Designing a minibinder against Bacillus acyl carrier protein

The target is acyl carrier protein from Bacillus, or possibly one domain of it.

Target sequence: MEDSLSKAVLDIISSFDGVNIGSEQVDFNKQLINYGVDSITFIKIIVKIENEFKIEIDDSVLNQNSLSTIQNIVKYLKNNVHEGRI

Starting binder: SRRRRRRRRRNLSREEENEIIHEILMEFLDRLEEEGFPEDEGIIDRVHEEILRRVEREYGLERAVRRLEKYYRLLHSMYREERRRRRRRRRR

This is the structural model for those sequences.
Amino acid sequence: MEDSLSKAVLDIISSFDGVNIGSEQVDFNKQLINYGVDSITFIKIIVKIENEFKIEIDDSVLNQNSLSTIQNIVKYLKNNVHEGRI
Amino acid sequence: SRRRRRRRRRNLSREEENEIIHEILMEFLDRLEEEGFPEDEGIIDRVHEEILRRVEREYGLERAVRRLEKYYRLLHSMYREERRRRRRRRRR
């Protein structure tokens, strides 16, 4: 929850004006739609993640059901972002 | 026949291309939001064509075209899913 990857994802998501993450303990299992992430904002988040982490997220995963929570996004990134190992 | 490169405007590093692509994609999405997505699926087609024409004219960057096409298709898919969900709610 406190690793650098989780922090980077939170920073990206909270950078969007319509998103209500709040300043207290963040629930990584809460649906993104419940933080105010609509379809356009969801895609903006994905685009920003792809740019930040230098990856391309596969079309089969790009949907609000598969990447519907902060935890799902972080888990995907942990499995797919290389730091010189891939 | 599209290999007529006269100017050095297009001698971009990989990282410079990434930055341009990011800006193009964000512009595409911002335009959709401003023009009233998701009320009309046709907005996706119109904005996509306008951005694509500009990308091809100003950059000729095939990576940008491919990335733009990816998100263009995703937006259509998400729009259709959202419309199906709304129709089911209204019938109930």

Every structure and binding outcome here is a prediction, and nothing has been measured.

We begin with the binder substitution Arg67Gln. In the starting design, this arginine in helix 3 forms a salt bridge with the target's Glu50 and rests against its Glu56. Computed binding goes up, and the candidate becomes the current lead. Glutamine hydrogen-bonds to Glu50 and still touches Glu56, while the binder's Arg63 gains a salt bridge to Glu56. A neutral donor seems sufficient here, perhaps because a neighbor can pair with the acidic patch.

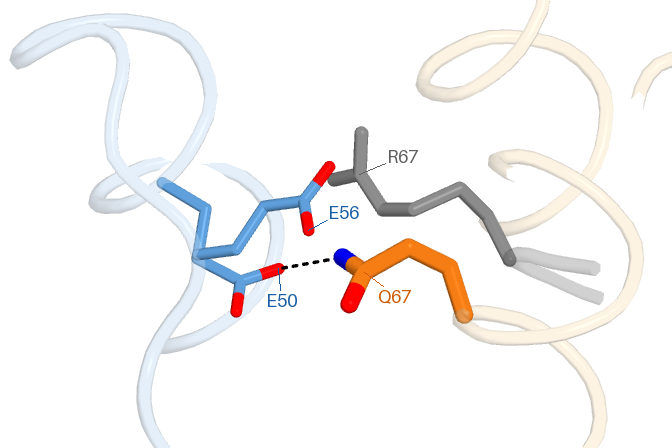
Arg67Gln beside the target's Glu50 and Glu56, with the old side chain gray, the new one orange and target residues blue. These views use one predicted model apiece and draw its polar contacts as dashes; the description keeps to bonds found in a majority of the models.

Next we combine Met26Leu, Arg63Gln, Lys70Gln and Glu81Gln. On the target, Met26 touches Lys44 and Val47, Arg63 pairs with Glu56, and Glu81 grazes Gln64. Lys70 bridges to Glu50, hydrogen-bonds to the Ile57 backbone and lies against Asp59 and Leu62. Predicted binding is much weaker. Leu26 keeps methionine's partners, but both salt bridges disappear and Gln70 retains only Asp59. Removing positive charge opposite an acidic surface is the likely cause.

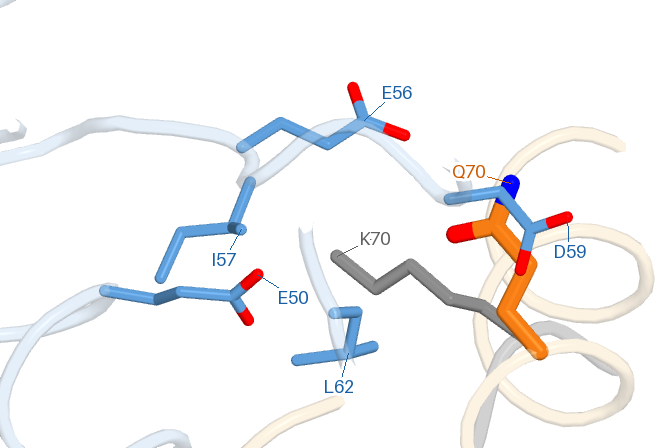
Lys70Gln with the target's Glu50, Ile57, Asp59 and Leu62.

Now consider Phe37Leu, Lys70Phe, Leu74Arg and Glu81Phe. Besides Lys70 and Glu81, these replace Phe37, a loop residue on the target's Ile40, and Leu74, which sits against its Ile43 and Leu62. The predicted effect is negative. Arg74 bridges to the target's Asp59 and hydrogen-bonds to Asn63 and the Leu62 backbone, but Phe70 cannot make lysine's polar bonds, and Gln67 loses its contacts. The gains apparently fail to cover the losses.

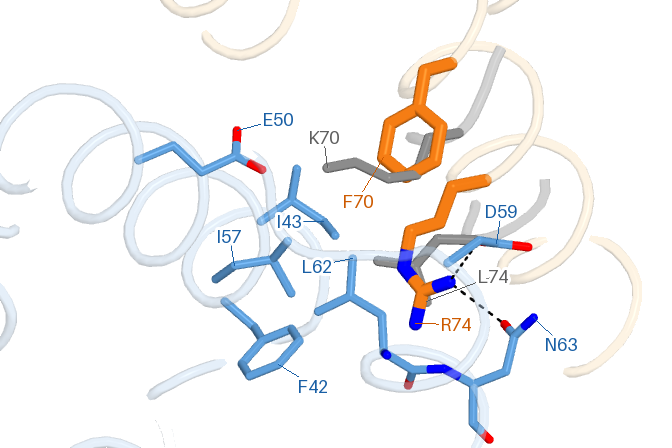
Leu74Arg and Lys70Phe near the target's Ile43, Glu50, Asp59, Leu62 and Asn63.

What about Lys70Asn alone, replacing the lysine that links the target's Glu50 and Ile57 backbone? This candidate is less likely to bind, by the model. Asparagine touches only Asp59. Since nothing else is substituted, we can infer that the lysine matters, probably for both its reach and its charge.

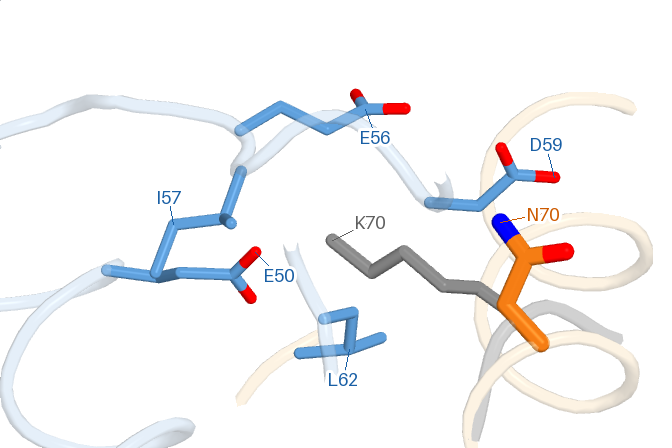
Lys70Asn with the target's Glu50, Ile57, Asp59 and Leu62.

Another candidate carries His22Phe, Leu25Gln, Phe37Lys and Leu75Pro. His22, in helix 1, touches the target's Lys48 and Asn51, while Leu25, Phe37 and Leu75 meet its Val47, Ile40 and Ile43, respectively. Computed binding goes down. Phe22 adds contact with Val47, but Lys37 leaves Ile40, and Gln25 puts a polar group against Val47. Proline may also strain helix 3, so there are several suspects.

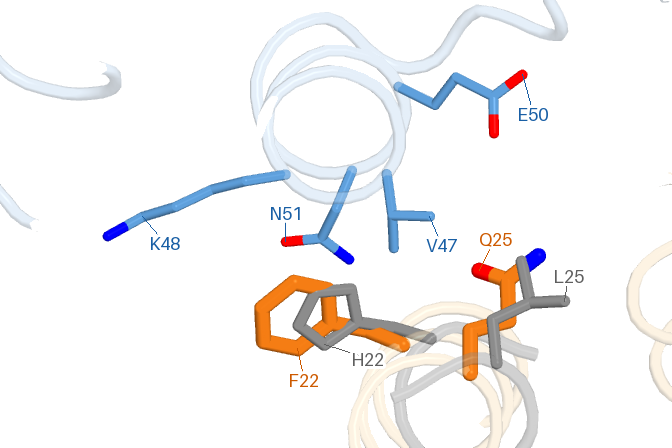
His22Phe and Leu25Gln near the target's Val47, Lys48 and Asn51.

We turn to Asn18Ser, His22Ser, Asp30Gln and Ser77Asn. Asn18 skims the target's Asn51 and Lys54, His22 touches Lys48 and Asn51, Asp30 bridges to Lys44, and Ser77 has no regular partner. Predicted binding is about the same. The salt bridge and the Lys48 contact go, while Asn77 hydrogen-bonds to the target's Asn63. Either the lost contacts matter little or the gains offset them.

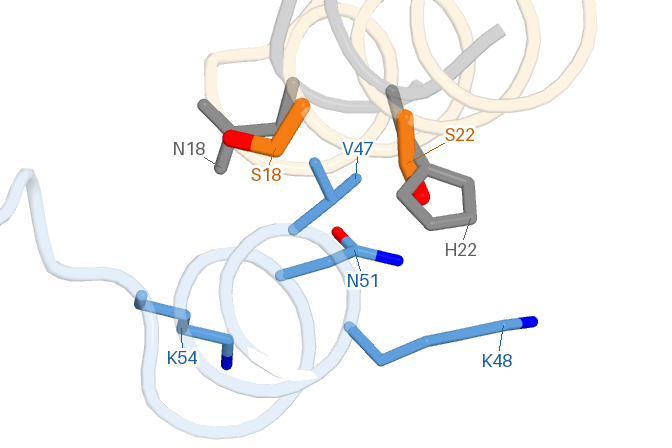
His22Ser and Asn18Ser near the target's Lys48, Asn51 and Lys54.

Now take Glu33Trp, Lys70Ala, Arg73Trp and Glu81His. Glu33 touches the target's Ile40 and bridges to its Lys44, Lys70 and Arg73 bridge to its Glu50 and Asp59, respectively, and Glu81 brushes its Gln64. Computed binding goes down sharply. All those salt bridges vanish, and Trp73 and His81 find no lasting partner. Bulk seems a poor replacement for matched charges.

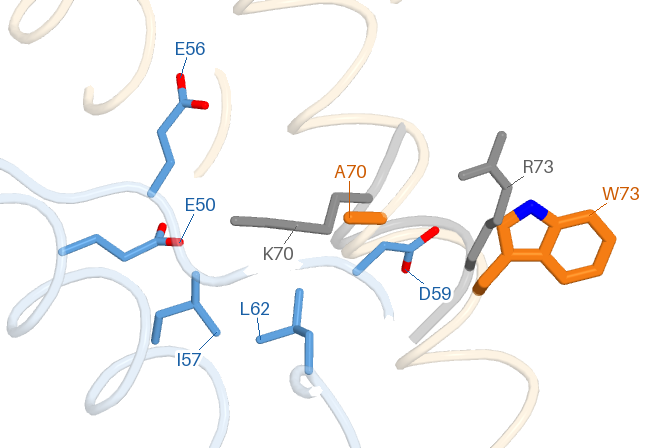
Lys70Ala and Arg73Trp with the target's Glu50, Ile57, Asp59 and Leu62.

Then come Glu34Arg, Arg63Leu, Gln67Tyr and Glu81Arg. Glu34 makes no consistent contact, Arg63 and Gln67 engage the target's Glu56 and Glu50, and Glu81 is marginal. Here predicted binding is weaker. Arg81 reaches the target's Phe42 and Asn65, but Leu63 and Tyr67 are disengaged, and the binder's Tyr71 loses some packing. The acidic patch probably needs its polar partners.

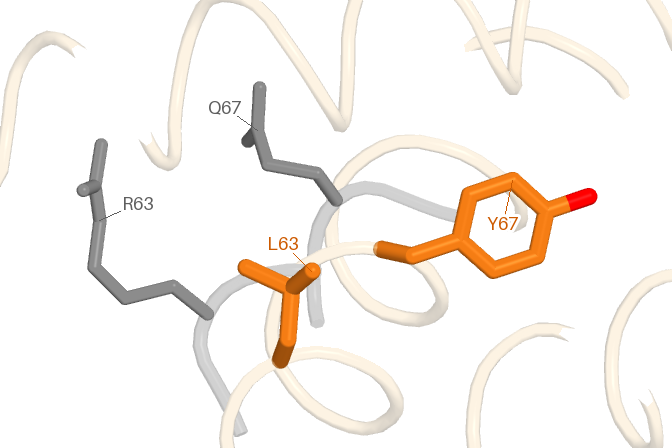
Gln67Tyr and Arg63Leu, with the old binder laid onto the new pose and no target residue near enough to draw.

Our next set is Asp30Ala, Leu32Phe, Met78Val and Glu81Gln. On the target, Asp30 pairs with Lys44, Leu32 touches Ile40, Met78 covers Ser39, Phe42 and Ile43, and Glu81 grazes Gln64. The predicted effect is roughly neutral. Ala30 gives up the bridge, Phe32 only skims Ile40, and Val78 touches Ser39 and Gln64. These positions appear fairly forgiving.

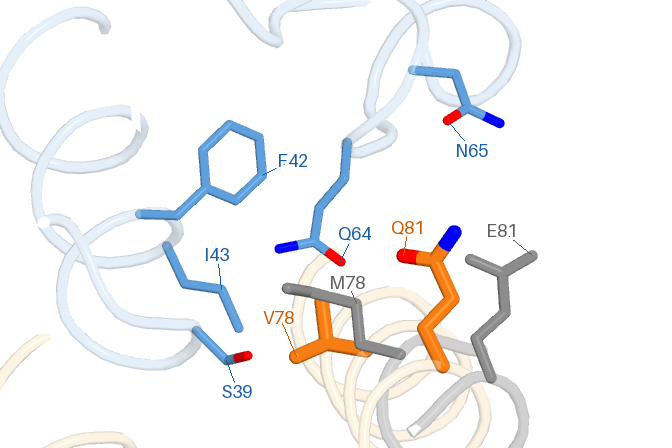
Met78Val and Glu81Gln near the target's Ser39, Phe42, Ile43 and Gln64.

Arg63Leu and Gln67Tyr return, this time with Leu74Val and Met78Ile. The first pair replaces partners of the target's Glu56 and Glu50, and the second replaces side chains around its Ile43. The candidate is far less likely to bind, by the model. The binder shifts position, Val74 lacks the contact with the target's Leu62, and Lys70 loses its polar bonds. Disturbing both polar and hydrophobic contacts may leave helix 3 poorly anchored.

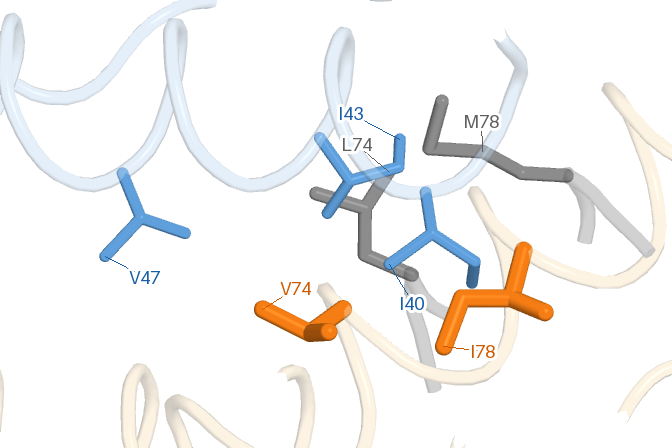
Met78Ile and Leu74Val near the target's Ile40, Ile43 and Val47, with the old binder laid onto the new pose.

Met26Tyr changes just the methionine lying against the target's Lys44 and Val47. Computed binding holds about steady. Tyrosine keeps both contacts and hydrogen-bonds to the Lys44 backbone. There seems to be room for a ring, but the extra bond brings no clear reward.

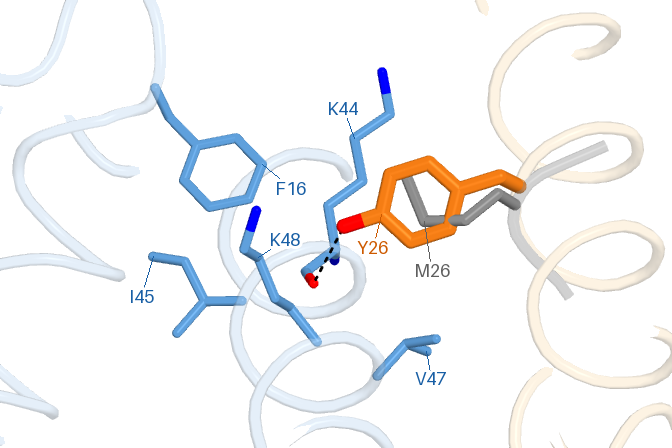
Met26Tyr near the target's Phe16, Lys44 and Val47.

Ser77Glu alters a helix 3 residue with no regular target partner. Predicted binding is essentially unchanged. Glutamate finds no partner either, which probably explains the indifference.

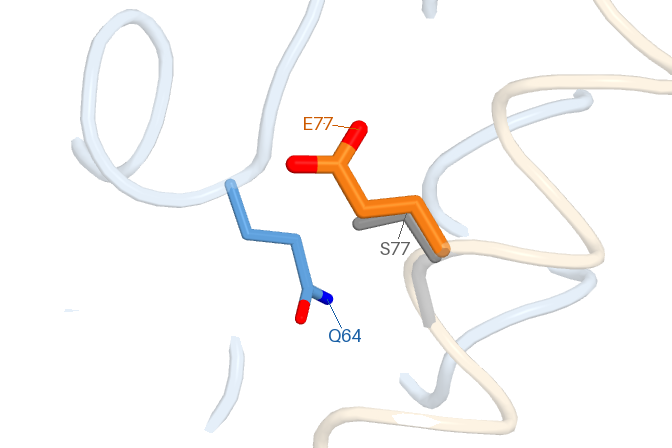
Ser77Glu near the target's Gln64.

Now we have Ile21Thr, Gly60Ala, Gln67Lys and Ser77Pro. Of the old residues, only Gln67 consistently meets the target, at Glu50 and Glu56. The predicted effect is negative. Lys67 forms a salt bridge to Glu50, but elsewhere the binder's Phe37 and Met78 lose the target's Ile40 and Phe42, respectively, as other contacts appear. Proline may distort helix 3, though we cannot separate its effect from the rest.

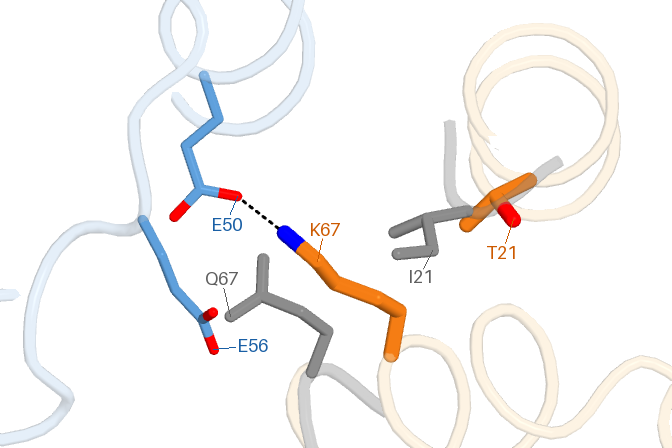
Gln67Lys and Ile21Thr, with the target's Glu50 and Glu56.

Consider His22Tyr, Glu34Arg, Glu39Leu and Leu74Ile together. His22 touches the target's Lys48 and Asn51, Leu74 touches its Ile43 and Leu62, and neither glutamate has a stable partner. Predicted binding is stronger, and all four substitutions pass into the current lead. Tyr22 adds contact with the target's Val47, while Ile74 keeps only Leu62. The larger ring may help, as may shedding negative charge near an acidic target, but no substitution can take individual credit.

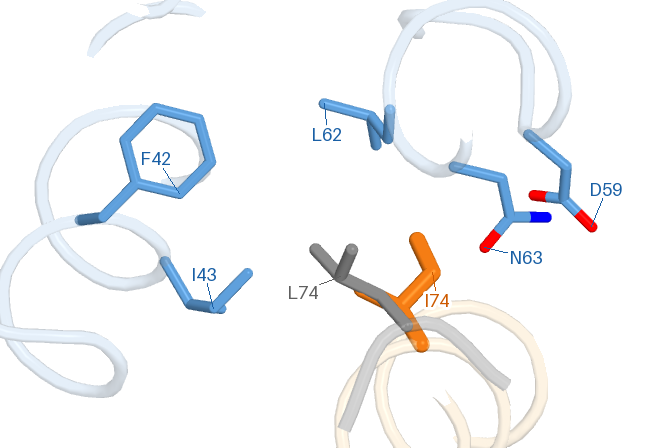
Leu74Ile among the target's Phe42, Ile43, Asp59, Leu62 and Asn63.

On this new background, Asp30Asn replaces the aspartate paired with the target's Lys44. Computed binding hardly moves, and the current lead keeps aspartate. Asparagine makes a hydrogen bond in place of the salt bridge, suggesting again that charge here is dispensable.

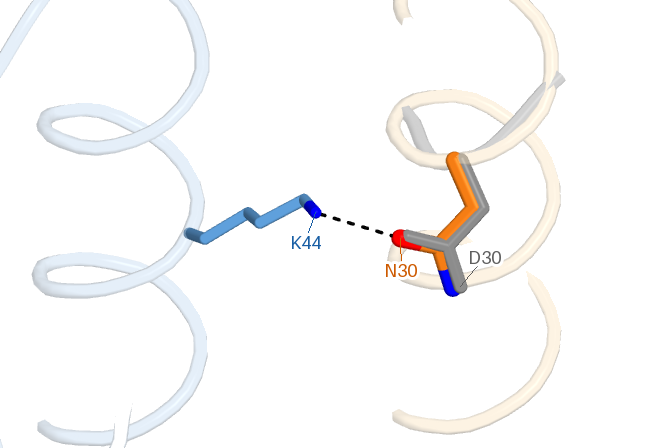
Asp30Asn beside the target's Lys44.

Next is Tyr71Glu. This tyrosine nestles among the target's Ile43, Ile46, Val47, Glu50 and Leu62, and hydrogen-bonds to Glu50. The predicted effect is strongly negative. The model can no longer place the binder reliably, so we cannot describe new contacts. Most likely, glutamate both removes the ring's hydrophobic packing and brings a repelling charge toward Glu50.

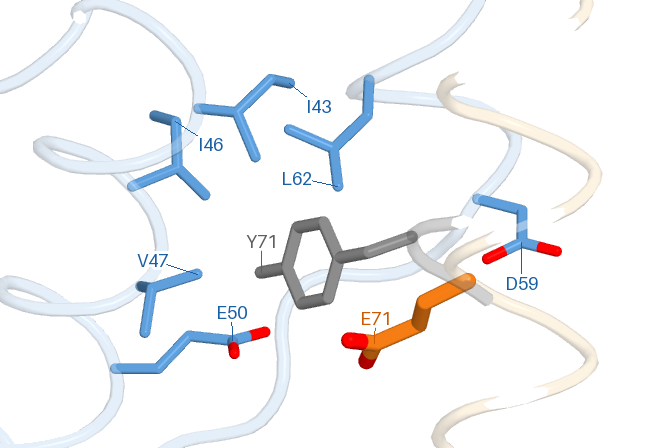
Tyr71Glu laid onto the earlier design's pose, near the target's Ile43, Ile46, Val47, Glu50 and Leu62.

Glu81Arg reverses the charge of a residue with no lasting target contact in the current lead. The candidate is about as likely to bind, by the model, and is not kept. Arginine only brushes the target's Asn63, probably too peripheral a contact to matter.

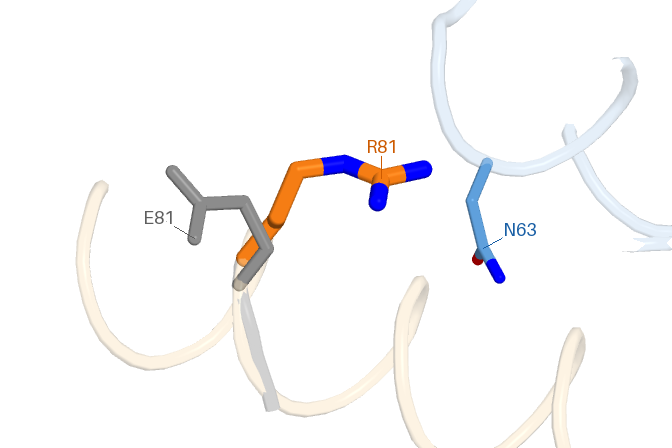
Glu81Arg near the target's Asn63.

The best design overall therefore carries His22Tyr, Glu34Arg, Glu39Leu, Arg67Gln and Leu74Ile. Its predicted binding is much stronger than at the start, and its interface is modelled with confidence.

Final binder: SRRRRRRRRRNLSREEENEIIYEILMEFLDRLEREGFPLDEGIIDRVHEEILRRVEREYGLERAVRQLEKYYRILHSMYREERRRRRRRRRR

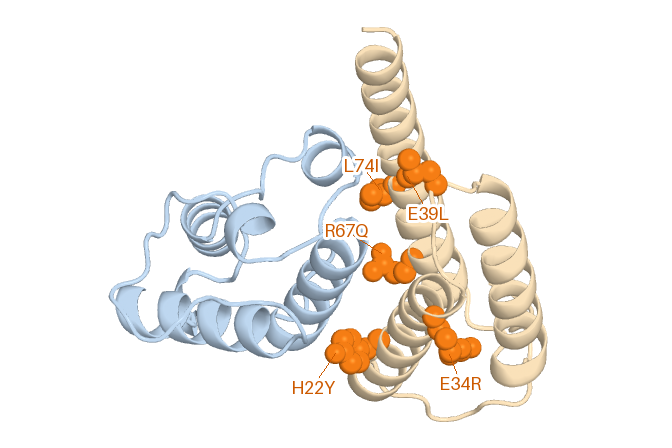
The final complex, with the target pale blue, the binder pale orange and side chains that differ from the start as orange spheres.

So what does this target want? The predictions favor hydrophobic cover over its Ile40, Ile43, Val47 and Leu62. The binder's Tyr71 is central, supported by Tyr22, Leu25, Leu29, Ile74 and Met78. Beside that, the target's acidic patch favors long, positive or hydrogen-bonding side chains. Lys70 has the clearest evidence, Gln67 outperforms arginine opposite Glu50, and Arg63 pairs with Glu56. Binder positions 26, 30, 77 and 81 tolerate some change with little predicted effect.

The predictions argue against an acid at position 71 or a short, neutral residue at 70. Less certainly, since these came in combinations, they disfavor hydrophobic replacements at 63 and 67 and proline within helix 3.